The target was a peroxiredoxin from Acidobacteriota.

Target sequence: MVFFGMQKLKRMAIALTIASSFGVLTSEVAHAQQNVHAVIVAKADRKPAPHFDLVAADGKTVQVSNYRGKVVLLNFWATKCGGCILEIPSFMELQQTYGKNGFTAVGISADIPYEGLKSPDEAWGLVRPFMASHKLNYPILMGDDKVVDAYGFPSYPATYLIDRSGKIAATYVGVVSKDDVEANIKILLAEH

Starting nanobody, numbered sequentially along the chain: EVQLVESGGGVVQPGGSLRLSCVASRIIVRRNMMAWYRQTPGNQRDWLATILPGGRLKYADSVKGRFTVSRDNAKNTVYLQMNSLRPEDTALYYCRDDDNGYWGQGTLVTVSS

Folding the sequences together gives this model.
Amino acid sequence: MVFFGMQKLKRMAIALTIASSFGVLTSEVAHAQQNVHAVIVAKADRKPAPHFDLVAADGKTVQVSNYRGKVVLLNFWATKCGGCILEIPSFMELQQTYGKNGFTAVGISADIPYEGLKSPDEAWGLVRPFMASHKLNYPILMGDDKVVDAYGFPSYPATYLIDRSGKIAATYVGVVSKDDVEANIKILLAEH
Amino acid sequence: EVQLVESGGGVVQPGGSLRLSCVASRIIVRRNMMAWYRQTPGNQRDWLATILPGGRLKYADSVKGRFTVSRDNAKNTVYLQMNSLRPEDTALYYCRDDDNGYWGQGTLVTVSS
């Protein structure tokens, strides 16, 4: 008798549940983490992505409007956030596959609010070595409390799909299912 | 092995207060994103509150203003102060290390007259 696999979710336990005193807890992959899915918001109901004006690793300033015309996977992450790190290989694969076809992933480092750091320089001291050692293939922008508050997500990681007109089409809170987000990216790429 | 042990649940009247504790071992609560969840029978676990490593707090709309998350780093413990409790707050309450996916076993809170 298996807990999750079958279906995903509910089983209660984020485990899906049951019951269980502890016996069940000890017999399975007891703490399997379920990757999250999202449904695309109908185009007429989408809201503009909150604006930002952030510095990239190369020192250039990037605005959210710089991405109009592209489908954007916007990911809020931090170098010491374990769940955030788990999904980065998926985003690198998506960047490799779709990056020449009107798509880009963009990471917003939230190391400042996540750790309580005092300056962007301190945060870049964590982020630049991480980017180099993991060979990240998509842009990383330095976030702060302002952009985190503007997007308003409850936990890390958080990922937004932004359509070509700059509107939020899907929101993921938690480790993203690569297959789910890829299917949604394809839908958004086919629009217009 | 990592353990998160919740305590402080019990029976309380509507309008009452409880403080839940989550004592952690083999992880350091100051270095992890720690959160509280609750689950009613037949439903998924709902996120309630988070404390980030840097001390920033986040709350679900359903509990904002009534619940407060905090921690005592010297005791490696996370707290959930619950005020103005309502019957719909009746649930099994869980502490979680959201960075690493570890759950506690839960503590039951019952709000009834």
């Amino acid at each position: 008798m298996v807990f999750f696999g079958m279906q995903k979710l509910k089983r209660m336990a984020i485990a899906l549940t049951i019951a269980s005193s502890f016996g069940v807890l000890t017999s399975e992959v007891a703490h399997a983490q379920q990757n999250v899915h999202a449904v695309i918001v109908a185009k007429a109901d989408r809201k503009p992505a909150p604006h930002f004006d952030l510095v990239a690793a190369d020192g250039k300033t990037v605005q959210v409007s710089n991405y109009r015309g592209k489908v954007v996977l916007l990911n809020f992450w931090a170098t010491k956030c374990g769940g955030c790190i788990l999904e980065i290989p998926s985003f690198m694969e998506l960047q490799q596959t779709y990056g020449k076809n009107g798509f880009t992933a963009v990471g917003i480092s939230a190391d400042i609010p996540y750790e309580g750091l005092k300056s962007p320089d301190e945060a870049w001291g964590l982020v630049r070595p991480f980017m180099a050692s993991h060979k990240l293939n998509y842009p990383i922008l330095m976030g702060d409390d302002k952009v985190v508050d503007a997007y308003g997500f409850p936990s890390y990681p958080a990922t937004y799909l932004i359509d070509r007109s700059g509107k939020i089409a899907a929101t993921y809170v938690g480790v993203v299912s690569k297959d789910d987000v890829e299917a949604n990216i394809k839908i958004l790429l086919a629009e217009h | 092995e990592v353990q998160l042990v919740e305590s402080g649940g019990g029976v309380v009247q509507p309008g009452g207060s409880l403080r839940l504790s989550c004592v952690a071992s083999r992880i350091i609560v100051r270095r992890n994103m720690m959160a509280w969840y609750r689950q009613t029978p037949g439903n998924q676990r709902d996120w309630l509150a988070t404390i980030l490593p840097g001390g920033r707090l986040k709350y679900a709309d359903s509990v904002k203003g009534r619940f407060t998350v905090s921690r005592d780093n010297a005791k490696n413990t996370v707290y959930l102060q619950m005020n103005s409790l309502r019957p719909e707050d009746t649930a099994l309450y869980y502490c979680r290390d959201d960075d690493n996916g570890y759950w506690g076993q839960g503590t039951l809170v019952t709000v009834s007259s």

Every structure and effect described here came from computational prediction, and binding was never measured.

## Variant 1: Pro53 and Asp99

Changing the nanobody's proline 53 to leucine and aspartate 99 to phenylalanine was predicted to weaken binding greatly. In the parent sequence, Pro53 in CDR2 lay against target Tyr114, and Asp99 in CDR3 hydrogen-bonded to it. The variant had no reliable pose, and either change could have been responsible.

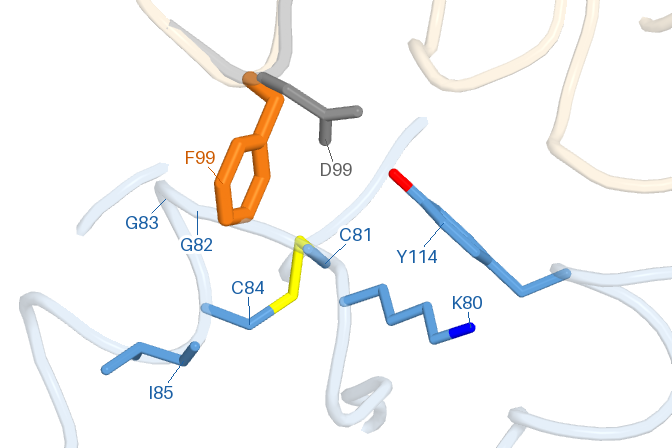
Aspartate 99 to phenylalanine, overlaid on the parent pose near target Gly83 and Tyr114, with the old side chain gray, the new one orange and target residues blue. In every panel, a dashed line is a polar contact in that particular model; some don't hold up in repeat predictions, and the text doesn't count them.

## Variant 2: Gly54

Glycine 54 to lysine was predicted to diminish binding sharply. The glycine's backbone had hydrogen-bonded to that of target Tyr114, whereas the variant could not be placed with confidence. This close approach may depend on glycine's small size or its freedom to adopt unusual backbone angles.

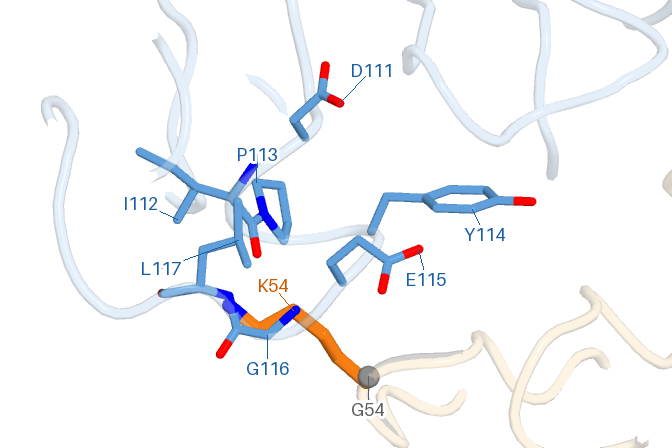
Glycine 54 to lysine, overlaid on the parent pose near target Tyr114 and Glu115.

## Variant 3: Leu52

Weaker binding was predicted for leucine 52 to threonine. This CDR2 leucine had rested against target Tyr114 and Tyr156. The new pose was uncertain, but a shorter, more polar side chain would probably cover those rings less well.

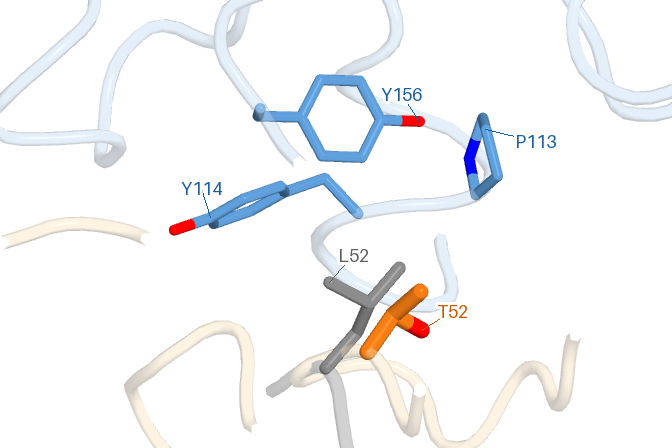
Leucine 52 to threonine, with target Pro113, Tyr114 and Tyr156.

## Variant 4: Asp99

Aspartate 99 to asparagine was predicted to weaken binding, and it gave no dependable pose. The amide kept aspartate's size but removed its charge, and may have been a poorer hydrogen-bond partner for target Tyr114.

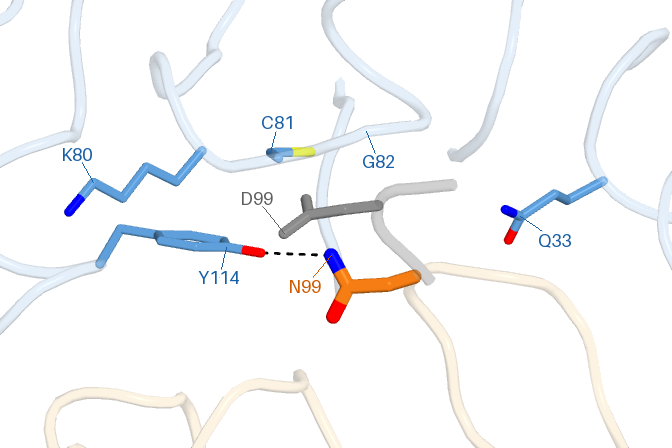
Aspartate 99 to asparagine, near target Gly82 and Tyr114.

## Variant 5: Met33 and Arg56

Together, methionine 33 to tryptophan and arginine 56 to histidine were predicted to diminish binding severely. Met33 in CDR1 had touched target Tyr114 and Tyr156, while Arg56 in CDR2 had formed salt bridges with target Asp145 and Asp149. With no credible pose, crowding by tryptophan and loss of the positive charge both remained possible causes.

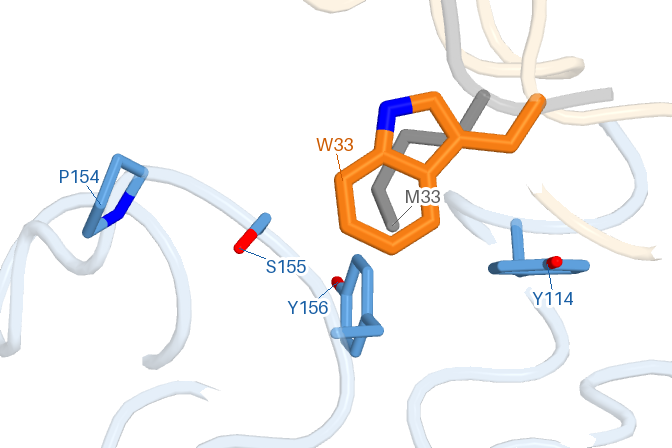
Methionine 33 to tryptophan, with target Tyr114, Ser155 and Tyr156.

## Variant 6: Arg31

Arginine 31 to proline was predicted to strengthen binding. Neither residue at this CDR1 position made lasting contact with the target. However, the pose shifted, and the nanobody's neighboring Arg30 gained contact with target Lys80 and a salt bridge with target Glu115. Proline restricts the backbone, so it may have helped position Arg30. This variant became the parent sequence.

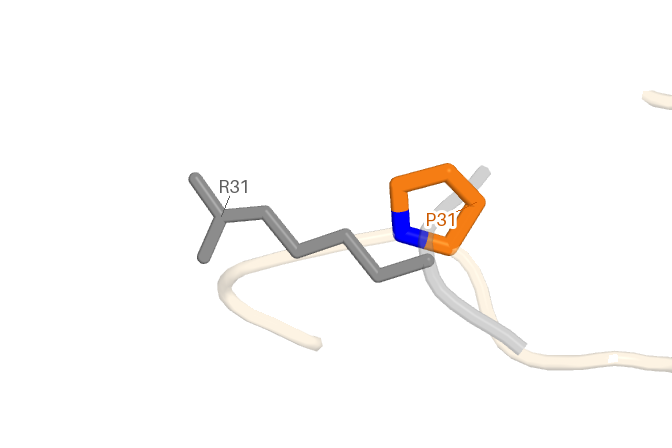
Arginine 31 to proline, with no target residue near enough to draw.

## Variant 7: Arg26

Changing arginine 26 to threonine left predicted binding essentially unchanged. Although the pose moved, this CDR1 position had no persistent target contact before or after. The change was not kept.

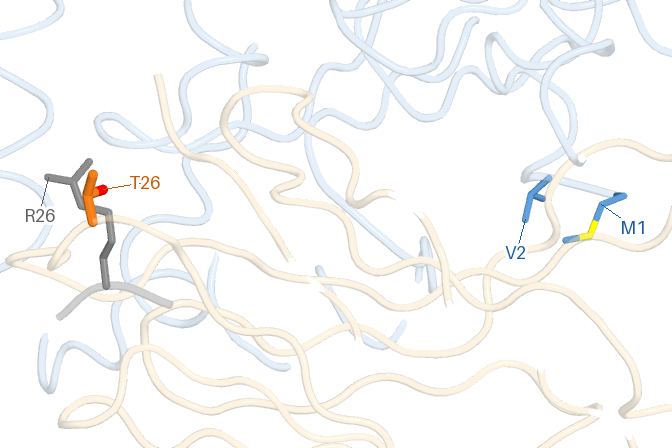
Arginine 26 to threonine, with target Met1 and Val2.

## Variant 8: Met33

Methionine 33 to phenylalanine was predicted to weaken binding greatly, and no trustworthy pose emerged. The flexible methionine had fitted against target Tyr114 and Tyr156. As with tryptophan, a rigid ring may have been too bulky for that space.

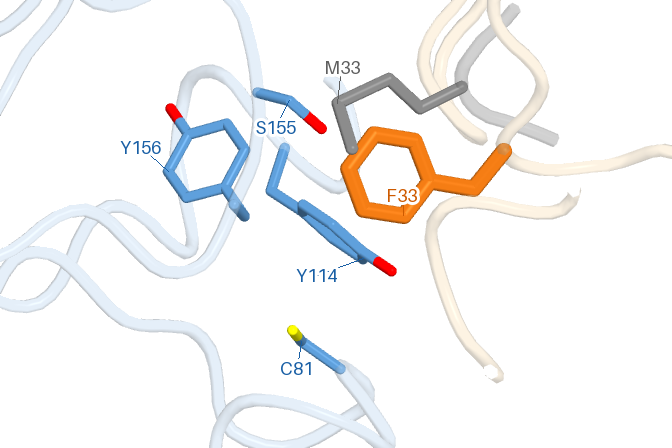
Methionine 33 to phenylalanine, with target Tyr114, Ser155 and Tyr156.

## Variant 9: Pro53

A steep drop in binding was predicted for proline 53 to aspartate. Proline had lain against target Tyr114, and the variant's placement was unresolved. Since the variant containing Leu53 had also fared badly, proline's ring may have mattered for both contact and loop shape.

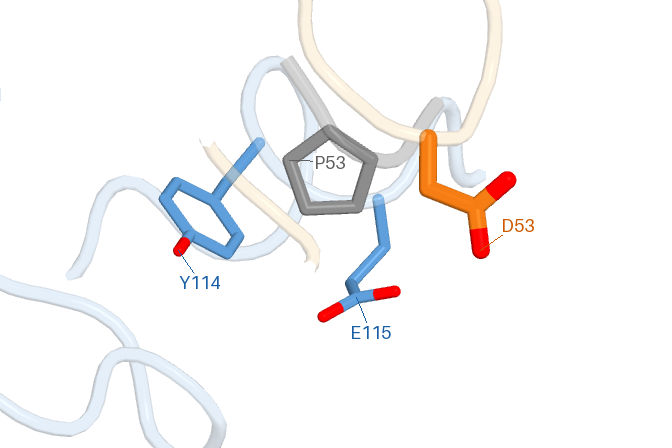
Proline 53 to aspartate, overlaid on the parent pose near target Tyr114 and Glu115.

## Variant 10: Gly54

Glycine 54 to tyrosine was predicted to diminish binding drastically, leaving no convincing pose. Two chemically different side chains had now given the same result, suggesting little room for bulk where the nanobody's backbone met that of target Tyr114.

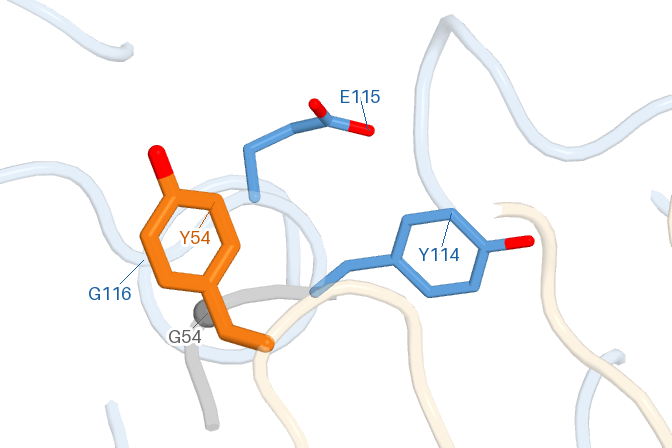
Glycine 54 to tyrosine, with target Tyr114, Glu115 and Gly116.

## Variant 11: Met33 and Arg56

Combining methionine 33 to phenylalanine with arginine 56 to tyrosine was predicted to weaken binding greatly, and the pose was unreliable. Tyrosine could not supply arginine's salt bridges to target Asp145 and Asp149. Yet Phe33 alone had been very unfavorable beside the target's tyrosines, so the cost of losing Arg56 remained unknown.

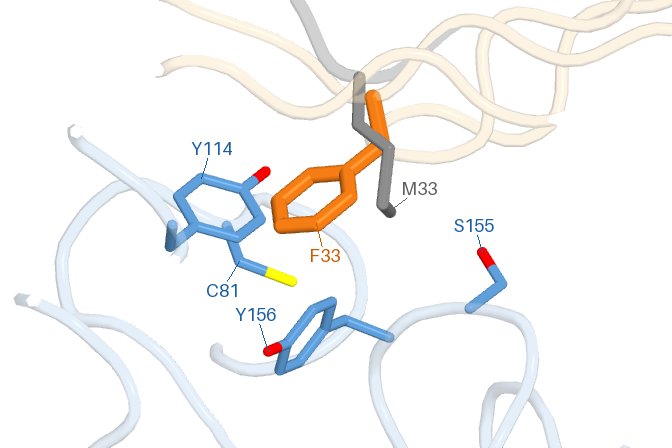
Methionine 33 to phenylalanine, overlaid on the parent pose near target Tyr114 and Tyr156.

## Variant 12: Arg96

Arginine 96 to serine made no appreciable difference to predicted binding. Neither residue at this CDR3 position consistently touched the target. The pose shifted and the nanobody's Thr50 gained a hydrogen bond to the backbone of target Pro154, but without net benefit. The parent sequence was retained.

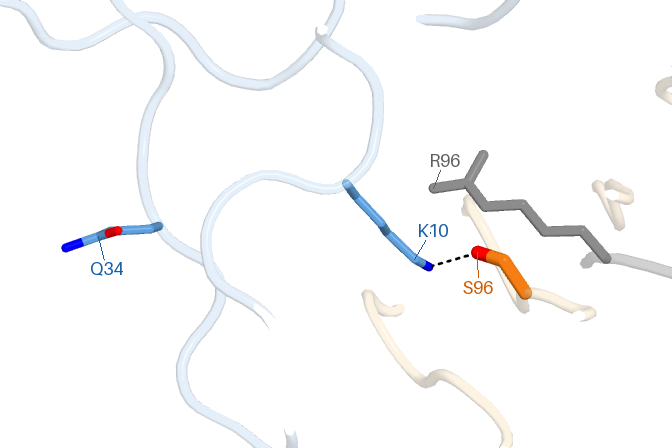
Arginine 96 to serine, with target Lys10 and Gln34.

## Variant 13: Asp99

Aspartate 99 to tryptophan was predicted to boost binding greatly. Aspartate had hydrogen-bonded to target Tyr114 and, backbone to backbone, to target Gly83. Tryptophan instead lay against target Gly82 and Leu86, at a helix. Its broad ring probably buried enough nonpolar surface to outweigh the lost bonds, which the small asparagine could not have done. Phenylalanine had never been tested here alone.

The pose also shifted. The nanobody's Met33 and Tyr37 gained contact with target Ser155, and its Thr50 hydrogen-bonded to the backbone of target Pro154. Meanwhile, its Lys58 lost contact with Pro154 and its Asp98 lost a hydrogen bond to Ser155. This variant became the parent sequence.

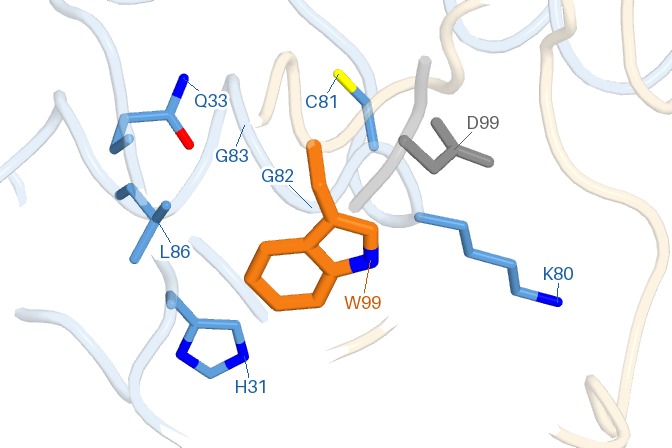
Aspartate 99 to tryptophan, with target Gly82, Gly83 and Leu86.

## Variant 14: Met33 and Asn100

Methionine 33 to glutamine, paired with asparagine 100 to glycine, was predicted to strengthen binding. Glutamine preserved methionine's contacts with target Tyr114, Ser155 and Tyr156, while adding hydrogen bonding to Tyr114 through its own backbone and to the backbone of Tyr156. In CDR3, Asn100 had rested on target Val175, whereas Gly100 only grazed target Gln34.

As the pose adjusted, the nanobody's Asp98 gained a hydrogen bond to the backbone of target Gly82, and its Tyr37 lost one to target Ser155. The contributions of the two changes could not be separated, and both were carried into the new parent sequence.

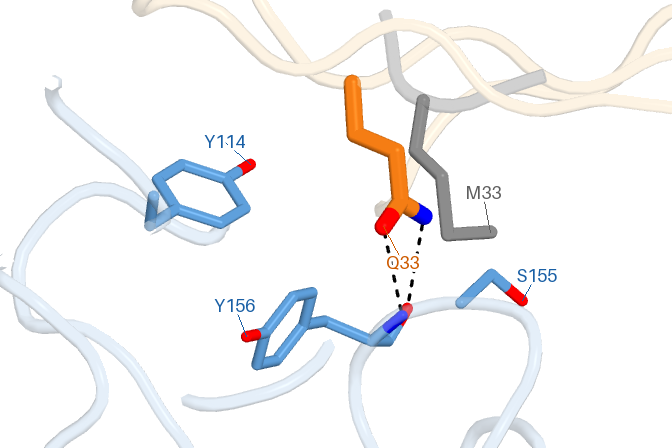
Methionine 33 to glutamine, with target Tyr114, Ser155 and Tyr156.

## Variant 15: Gln33

Changing the nanobody's glutamine 33 to leucine was predicted to diminish binding. In a shifted pose, leucine still touched target Tyr114 and Tyr156 but lost glutamine's hydrogen bonds and its contact with target Ser155. The site thus seemed to suit a slender, unbranched side chain with a polar tip. The change was not kept.

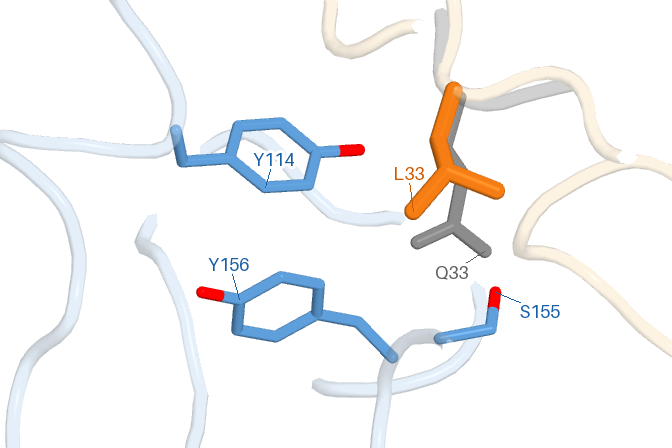
Glutamine 33 to leucine, with target Tyr114, Ser155 and Tyr156.

## What the predictions favored

The best design was variant 14, which carried Pro31, Gln33, Trp99 and Gly100. It had a confidently modelled interface and was predicted to bind far more strongly than the starting nanobody.

Final sequence: EVQLVESGGGVVQPGGSLRLSCVASRIIVRPNQMAWYRQTPGNQRDWLATILPGGRLKYADSVKGRFTVSRDNAKNTVYLQMNSLRPEDTALYYCRDDWGGYWGQGTLVTVSS

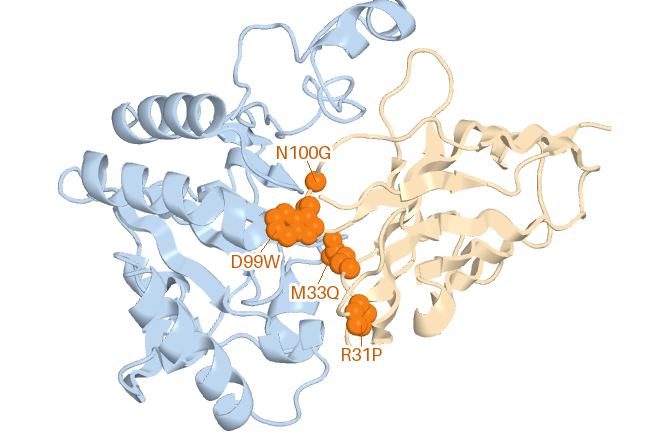
The final complex, with the target pale blue, the nanobody pale orange and the changed side chains as orange spheres.

The interface centered on target Tyr114 and Tyr156. Against them, the predictions favored a slender, hydrogen-bonding glutamine at nanobody position 33, nonpolar leucine at 52, proline at 53 and glycine at 54. Target Gly82 and Leu86 favored a broad tryptophan ring at nanobody position 99, beside Asp98, which hydrogen-bonded to target Gly82, Gly83 and Tyr114.

Around this center, nanobody Arg30 and Arg56 paired with target Glu115 and Asp145, with Pro31 apparently helping to place Arg30. The nanobody's Trp47, Thr50 and Lys58 engaged the target's Phe153–Pro154 loop. None of these charged or loop contacts was tested in isolation.

The predictions argued against aromatic rings or leucine at nanobody position 33, threonine at 52, aspartate at 53, bulky side chains at 54 and asparagine at 99.